The target was phenylalanine-4-hydroxylase from Gammaproteobacteria.

Target sequence: MLTNPSFAEFTATYGRLGLNATPKERVYLARLYWMTVEFGLVDTAEGRRIYGGGIISSPKETLHALSDTPLHAPFDPMDALRTPYRIDILQPLYYVLDSLETLHELSERDIMGMVHEAMELGLFEPRFPPKPKPTEAASA

Starting binder sequence: QSVDELRELRDEAIDIANNGPDPKKAIKFLKRVLKKLSRRRSSFSKEDLLNFVRFLFRPFQPLIDEDDDDPDAYEVSRLIFKLMALI

Predicted starting complex, target first:
């Protein structure tokens, strides 16, 4: 699963985009990466599967990700780019791919154009409480 | 051979992260890794590099969380993306 060629090609393309990105643009690239490579789910003929590395490495996250507690939404790159997150909580929302091929297809699209559009549209409301003072929950 | 080298680098990354994440130590480590892997890219399969880079993201994640304008954190982030580009 983790060695799927589409997955490798997506990651390599992502690396090249980040090399030429501004720090602010890399924040958005990291957010999309978070919602896919780290915390992504995929529906297969054998059922819903975890491919996100951040989920796999955590027994609590693994149970949580497949439970009914979090929101499960169809993956959309614009939605993912606009979804604020916190690294220190169980995730309140997971995006679900129809196929890992979706990541290969995404790598052929104008990802930086989508990043710029997401920057203009702004972030969705956080699905989590803010960090205890003085931290900001959503802008990272 | 080459898998053994990646394992040794992974163990070193864990040591750096476990001793309190220091972005300057992370930068120094990541630059050395990049130099080594770039010079010998053909010695590593895409699969092995993908697994290695994905592993490195987790221990350095606290350093690349961009809650503020820390130039060292930005540099750690840039170096991780540069490693991805080697795949």
């Amino acid at each position: 699963m983790l060695t799927n060629p589409s997955f490798a090609e997506f990651t390599a393309t992502y690396g090249r985009l980040g090399l030429n990105a501004t720090p602010k643009e890399r924040v958005y690239l990291a957010r999309l990466y978070w919602m896919t490579v780290e915390f992504g789910l995929v529906d297969t003929a054998e059922g819903r599967r975890i491919y996100g590395g951040g989920i796999i490495s955590s027994p609590k996250e693994t149970l949580h990700a497949l439970s009914d507690t979090p929101l499960h939404a169809p993956f959309d790159p614009m939605d993912a780019l606009r979804t604020p997150y916190r690294i220190d909580i169980l995730q309140p929302l997971y995006y679900v791919l129809d196929s890992l091929e979706t990541l290969h297809e995404l790598s052929e699209r104008d990802i930086m154009g989508m990043v710029h559009e997401a920057m203009e549209l702004g972030l969705f409301e956080p699905r989590f409480p803010p960090k205890p003072k003085p931290t900001e929950a959503a802008s990272a | 051979q080459s898998v053994d080298e990646l394992r040794e680098l992974r163990d070193e990354a864990i040591d750096i992260a476990n001793n309190g994440p220091d972005p300057k130590k992370a930068i120094k480590f990541l630059k050395r890794v990049l130099k080594k892997l770039s010079r010998r890219r053909s010695s590593f399969s895409k699969e092995d590099l993908l697994n290695f880079v994905r592993f490195l993201f987790r221990p350095f994640q606290p350093l690349i969380d961009e809650d503020d304008d820390d130039p060292d954190a930005y540099e750690v982030s840039r170096l991780i993306f540069k490693l991805m580009a080697l795949i």

All structures and binding outcomes here were computed predictions, not measurements.

## Variant 1

Bearing Glu47 to Gln, Gln61 to Pro, Glu66 to Ala and Ala85 to Glu, the binder was predicted to bind less strongly than the starting design, which remained the current lead. The variant could not be placed reliably on the target. Binder Ala85 had rested against target Gly15 and Arg16, where glutamate may have been too large, and binder Gln61 had met target Trp34 and Ile87. No single mutation could be blamed.

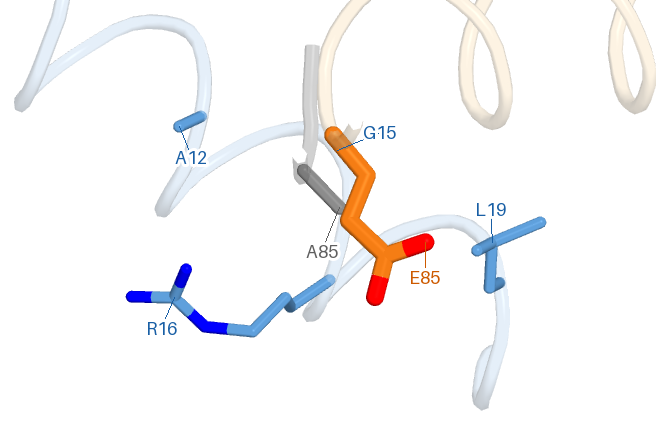
Binder Ala85 to Glu, with the old side chain in gray, the new one in orange, and target Ala12, Gly15, Arg16 and Leu19 in blue. Each close-up shows one of several predicted models, with close polar atoms joined by dashes; the description keeps to bonds found in a majority of the models.

## Variant 2

For the binder in complex with the target, Asp68 to Glu was modelled as roughly affinity-neutral and was not kept. Neither side chain, in the binder's fourth helix, made a lasting contact with the target, and the charge was unchanged.

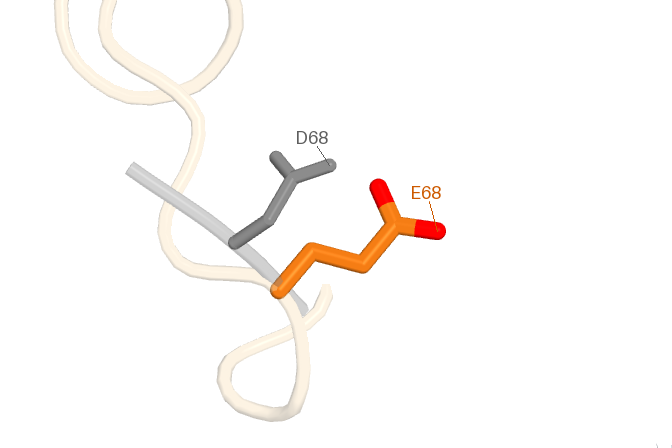
Binder Asp68 to Glu, with no target residue near enough to be drawn.

## Variant 3

The predicted affinity of the Lys82 to Ala variant appeared higher than that of the current lead, which it replaced. In the binder's fifth helix, the lysine had lain against target Leu19, which alanine only grazed. Binder Met84 gained contact with target Tyr14, while binder Arg54 lost its packing against target Val37. Removing a long, charged side chain beside a hydrophobic residue may have let the helix settle better.

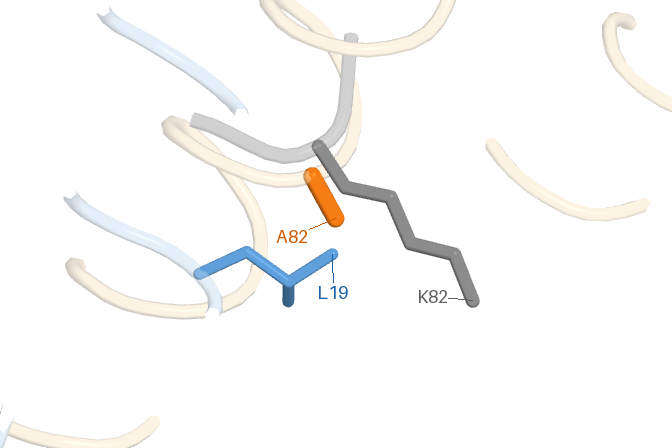
Binder Lys82 to Ala beside target Leu19.

## Variant 4

Per the model, Leu50 to Trp, Arg54 to Lys and Arg58 to Asn together probably lowered affinity, and these third-helix mutations were dropped. Tryptophan kept the leucine's contacts with target Phe7, Ala8 and Thr11 and added a hydrogen bond to Thr11. However, binder Lys54 lost the arginine's contact with target Phe7 and its hydrogen bond to the target Val37 backbone, and binder Asn58 lost a hydrogen bond to target Ser57. Either these losses or the tryptophan's bulk could have been responsible.

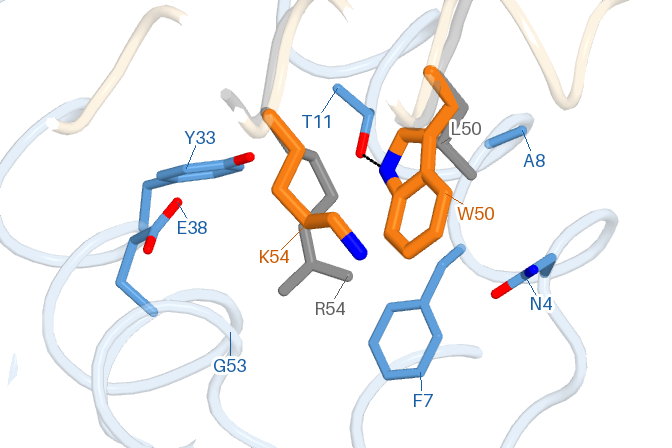
Binder Leu50 to Trp and Arg54 to Lys near target Phe7, Ala8, Thr11 and Glu38.

## Variant 5

Swapping in Arg54 to Glu, Phe57 to Gln, Gln61 to Trp and Ala82 to Asp was predicted to leave an about equally good binder, so the current lead stood. In a binder loop, Trp61 retained target Trp34, Tyr85 and Ile87 and also reached Ala30 and Tyr33. Binder Gln57 traded packing against target Tyr33 for a hydrogen bond to Glu38, and binder Asp82 met target Leu19. Binder Glu54 hydrogen-bonded to target Tyr33 but brought a like charge near Glu38, which may have offset the gains.

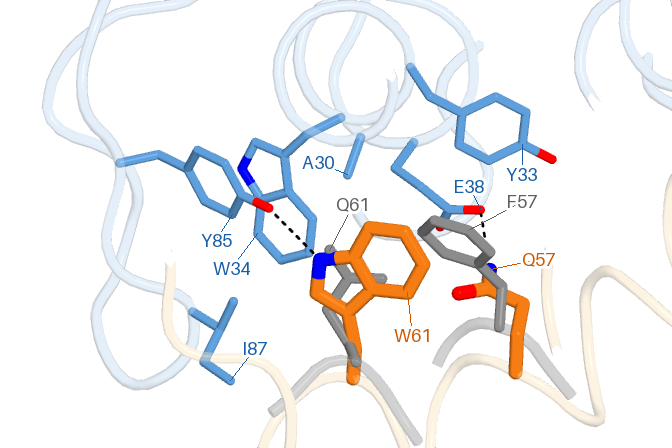
Binder Gln61 to Trp and Phe57 to Gln among target Tyr33, Trp34, Glu38, Tyr85 and Ile87.

## Variant 6

Carrying Leu50 to Ser, Tyr74 to Val, Arg78 to Trp and Met84 to Tyr, the binder was predicted to bind far less strongly, and the set was discarded. No dependable bound arrangement emerged. In the current lead, binder Leu50 had covered target Phe7, Ala8 and Thr11, while binder Tyr74 and Arg78 had met target Pro23 and Arg26, respectively. Binder Met84 had nestled among target Thr11, Tyr14, Gly15 and Tyr33, where a rigid ring may have fitted poorly, although this variant did not isolate that effect.

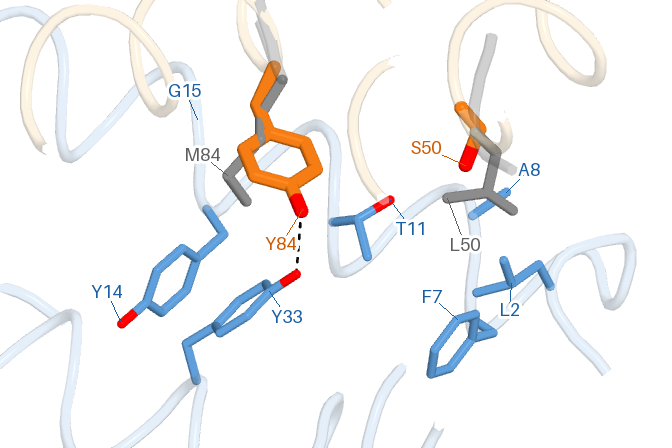
Binder Met84 to Tyr and Leu50 to Ser near target Phe7, Thr11, Tyr14, Gly15 and Tyr33.

## Variant 7

In the modelled complex, Arg58 to Glu, Asp65 to Arg and Ser77 to Thr amounted to a nearly affinity-neutral change and were not adopted. Binder Glu58 lost the hydrogen bond to target Ser57, and binder position 65 left target Tyr85 to skim Val27. Binder Thr77 sat more firmly against target Arg26. Either the lost contacts mattered little or the effects cancelled.

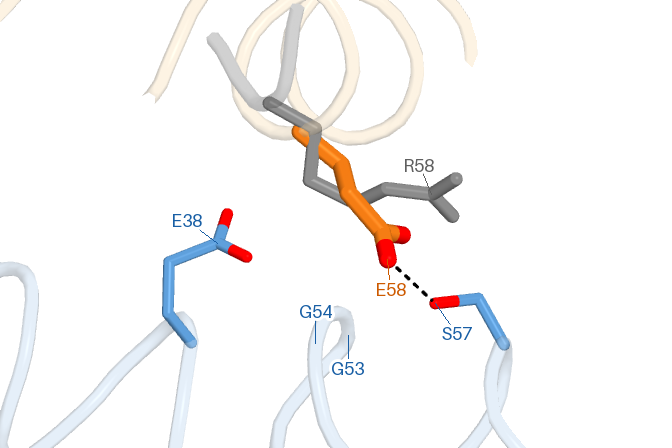
Binder Arg58 to Glu near target Glu38, Gly53, Gly54 and Ser57.

## Variant 8

With Ser77 to Thr alone, computed affinity seemed about the same as that of the current lead, which was retained. The added methyl group in the binder's fifth helix turned a glancing contact with target Arg26 into packing, without evident benefit. This suggested that threonine had not been masking a substantial loss in the previous variant.

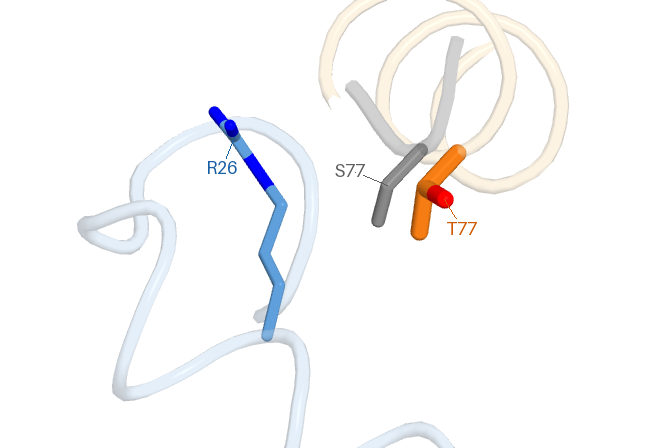
Binder Ser77 to Thr beside target Arg26.

## Variant 9

According to the model, Lys46 to Arg probably boosted affinity, and the variant became the current lead. The lysine, in the binder's third helix, had made no consistent contact with the target. Arginine lay against target Ala8 and formed a salt bridge with Glu9. Since both side chains are positive, the gain likely came from the longer reach and broader hydrogen-bonding group of arginine.

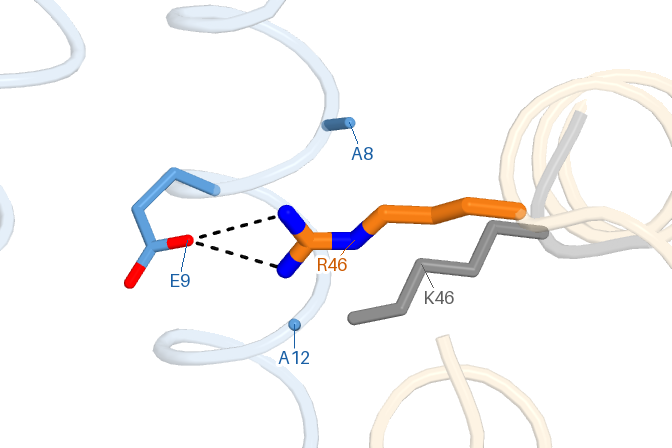
Binder Lys46 to Arg near target Ala8, Glu9 and Ala12.

## Variant 10

Introducing Leu50 to Ala, Ile64 to Pro, Asp68 to Glu and Ile87 to Val gave a stronger predicted binder, and all were carried forward. Despite being smaller, binder Ala50 still met target Phe7, Ala8 and Thr11, and the binder's terminal Val87 still met target Ala8, Thr11 and Ala12. Binder Pro64 brushed target Val27, Glu68 stayed unengaged, and binder Pro62 and Phe81 lost contact with target Ile87 and Gly15, respectively. Smaller side chains may have suited the target helix around Ala8, but the contacts did not clearly explain the gain.

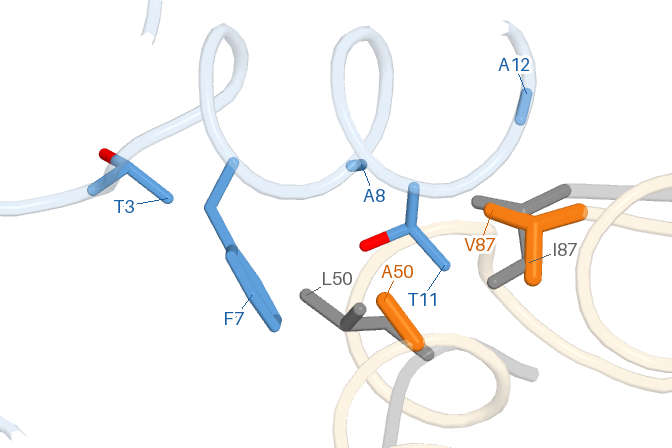
Binder Leu50 to Ala and Ile87 to Val against target Phe7, Ala8, Thr11 and Ala12.

## Variant 11

Bearing Met84 to Lys, the binder was predicted to bind far less strongly, and methionine was kept. The variant had no reliable placement on the target. In the binder's fifth helix, Met84 had fitted against target Thr11, Tyr14 and Tyr33. Lysine is similarly long and flexible, so the likely cost was burying a charge in this largely nonpolar pocket.

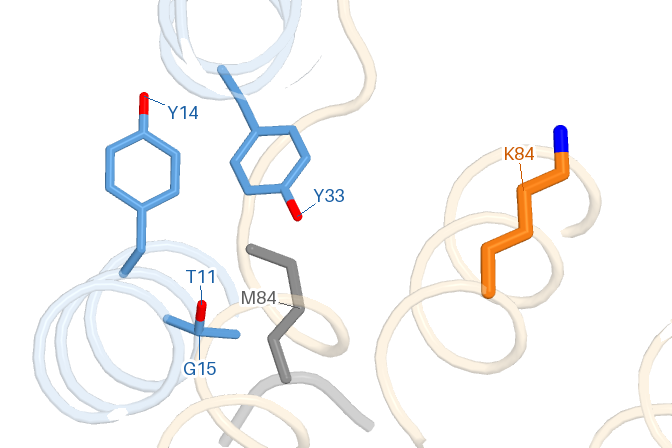
Binder Met84 to Lys, laid onto the earlier design's pose, with target Thr11, Tyr14, Gly15 and Tyr33.

## Variant 12

For the bound complex, Glu47 to Leu was computed to be essentially affinity-neutral and was not retained. The glutamate, in the binder's third helix, had lightly touched target Thr3, Asn4 and Pro5, whereas leucine settled against Asn4. That polar neighbour probably offered little reward for a hydrophobic side chain.

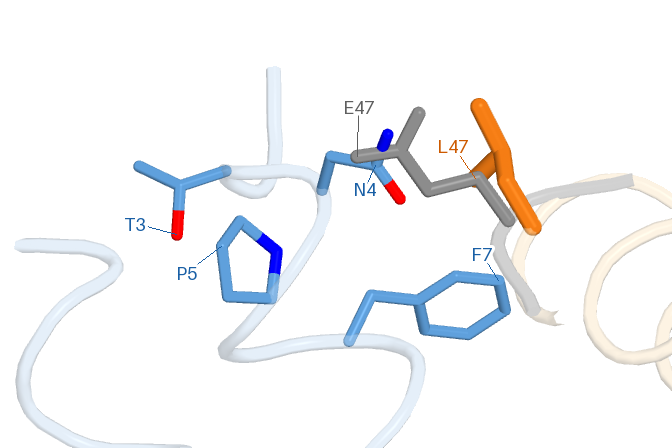
Binder Glu47 to Leu near target Thr3, Asn4, Pro5 and Phe7.

## Variant 13

The variant combining Ala50 to Ser, Gln61 to Met, Leu63 to Gly and Glu66 to Lys seemingly matched the current lead in predicted affinity and was set aside. Binder Ser50 kept target Ala8 but lost Phe7 and Thr11. In the binder loop, position 61 moved from target Ile87 to Ala30, and position 63 shifted its faint contact from target Val27 to Ile87. Binder Lys66 gave up a salt bridge to target Arg31, which therefore appeared dispensable in this combination.

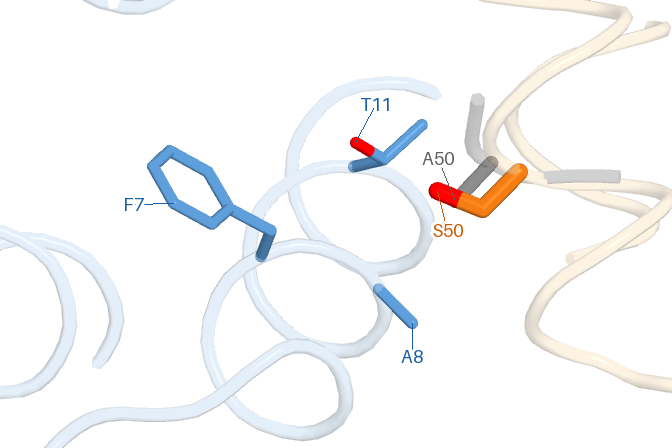
Binder Ala50 to Ser beside target Phe7, Ala8 and Thr11.

## Variant 14

Per the model, Arg54 to Lys, Phe57 to Trp and Glu66 to Gly probably did little to alter affinity, and the current lead was unchanged. Binder Lys54 held target Phe7 and Val37 but lost Gly53, while binder Trp57 held target Ala30 and Tyr33 but lost Glu38. These conservative mutations may have preserved the packing that mattered. Binder Gly66 lacked the salt bridge to target Arg31, again without a net penalty.

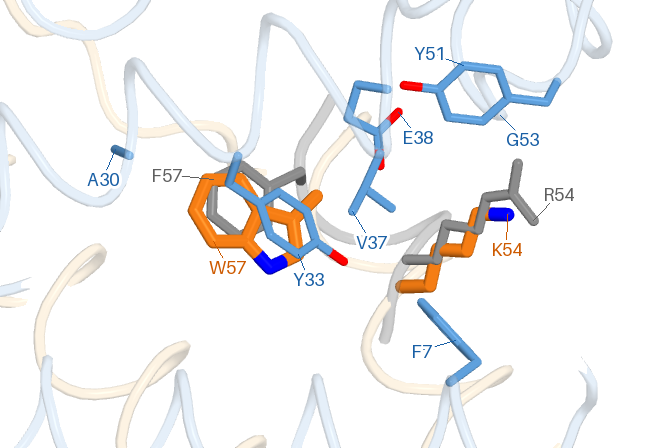
Binder Arg54 to Lys and Phe57 to Trp among target Phe7, Ala30, Tyr33, Val37 and Glu38.

## Variant 15

Swapping in Arg54 to Gln, Leu63 to Gly and Tyr74 to Ile was predicted to leave a stronger binder, which became the current lead. Binder Gln54 kept target Phe7 and Val37, lost Gly53 and hydrogen-bonded to the Val37 backbone. Binder Ile74 preserved the contact with target Pro23, and binder Gly63 grazed target Ile87.

Elsewhere, binder Arg58 gained target Phe39 and Gly54, binder Gln61 moved from target Ile87 to Ala30, and binder Ala50 and Met84 lost target Thr11 and Tyr14, respectively. A neutral amide may have suited the backbone site well, but its contribution was not separated from the others.

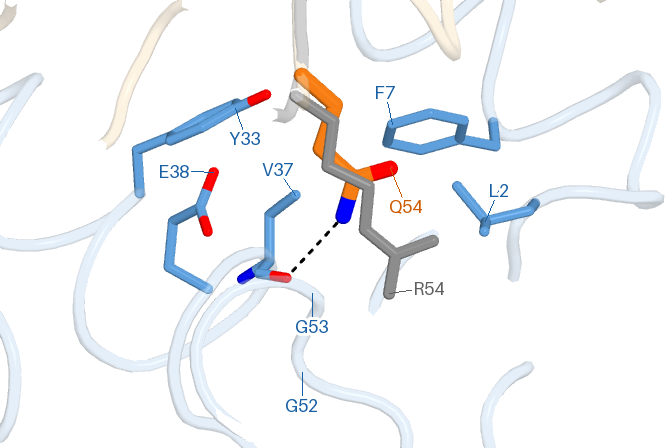
Binder Arg54 to Gln near target Phe7, Tyr33, Val37, Glu38 and Gly53.

## Variant 16

With Gly63 to Asn, the binder was expected to bind with about unchanged strength, and glycine stayed. Asparagine in this binder loop made fuller contact with target Ile87, but binder Gln61 lost its hold on target Ala30. The loop may simply have exchanged one modest contact for another.

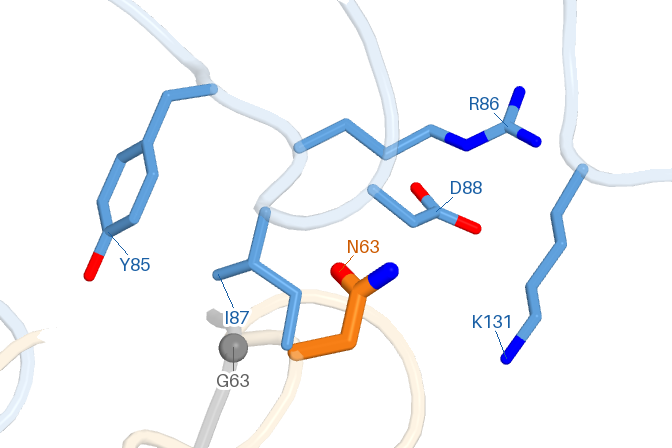
Binder Gly63 to Asn near target Tyr85, Arg86, Ile87, Asp88 and Lys131.

## Variant 17

For the binder in complex with the target, Met84 to Tyr was predicted to be a strongly affinity-reducing change and was rejected. Tyrosine still met target Thr11 and Tyr33, even hydrogen-bonding to the latter, but lost Gly15. Binder Arg58 also lost target Gly54. The pocket apparently favored a flexible, nonpolar side chain over a rigid ring with a polar tip, which may also have contributed to the result of variant 6.

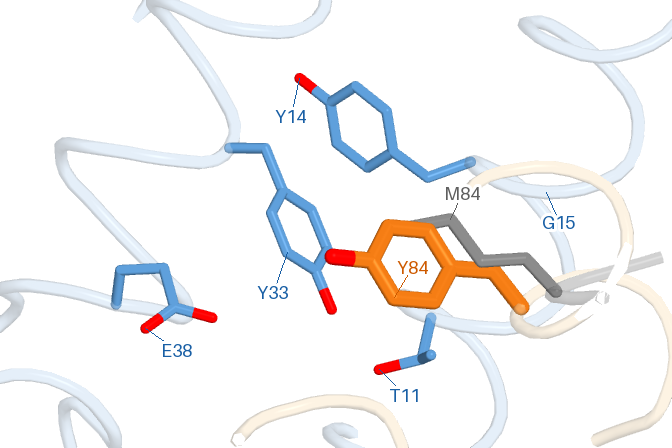
Binder Met84 to Tyr among target Thr11, Tyr14, Gly15, Tyr33 and Glu38.

## Variant 18

The computed affinity of the Asp67 to Ala variant appeared higher than that of the current lead, and the mutation was kept. The aspartate, in the binder's fourth helix, had no stable target contact, and alanine only brushed target Pro23 and Val27. Elsewhere, binder Ala50 regained target Thr11, binder Phe81 reached target Ala30, and binder Arg58 hydrogen-bonded to the backbone of target Ile87. The benefit was probably indirect, with removal of a charge near nonpolar residues letting the binder seat better.

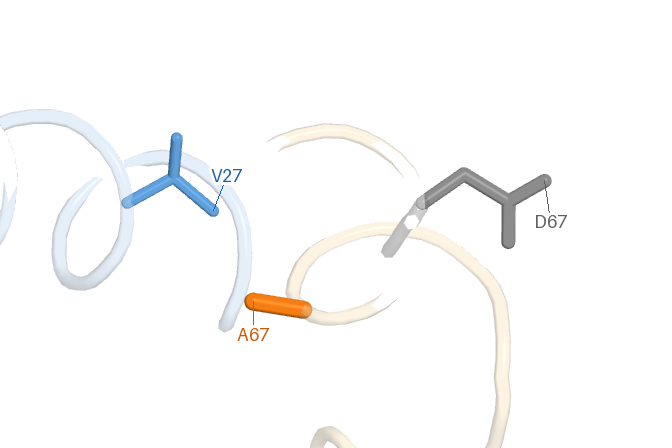
Binder Asp67 to Ala near target Val27, with the old binder laid onto the new pose.

## Final design

Variant 18 was the best design overall, with far better predicted binding than the start and a confidently modelled interface. It carried Lys46 to Arg, Leu50 to Ala, Arg54 to Gln, Leu63 to Gly, Ile64 to Pro, Asp67 to Ala, Asp68 to Glu, Tyr74 to Ile, Lys82 to Ala and Ile87 to Val.

Final binder sequence: QSVDELRELRDEAIDIANNGPDPKKAIKFLKRVLKKLSRRRSSFSREDLANFVQFLFRPFQPGPDEAEDDPDAIEVSRLIFALMALV

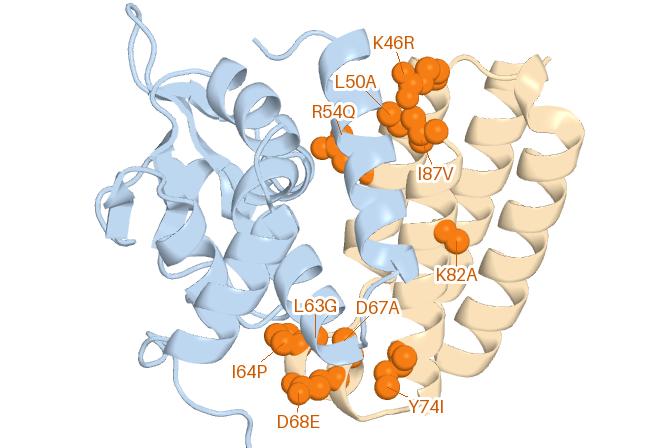
The final complex, with the target in pale blue, the binder in pale orange and side chains that differ from the start as orange spheres.

## What the predictions favored

The predictions favored a largely nonpolar interface carried by the binder's third and fifth helices. The clearest preference was for binder Met84 in the pocket of target Thr11, Tyr14, Gly15 and Tyr33. Nearby, binder Phe81 lay against target Tyr14, Gly18, Arg26, Leu29 and Ala30, although it was never varied, and binder Phe57 covered target Ala30, Tyr33 and Glu38. Small binder residues, Ala50, Ala85 and Val87, lined the target helix from Phe7 to Arg16, but were tested only in combinations.

Among polar contacts, the predictions favored arginine at binder position 46, reaching target Glu9, and less certainly glutamine at binder position 54, bonded to the target Val37 backbone. Alanine was preferred to the original charged residues at binder positions 67 and 82, both near nonpolar target side chains.

The main thing to avoid was a charged or bulky polar residue at binder position 84. Extra packing at binder positions 47, 63 and 77 brought no clear predicted gain, and new hydrogen bonds did not reliably compensate for lost contacts.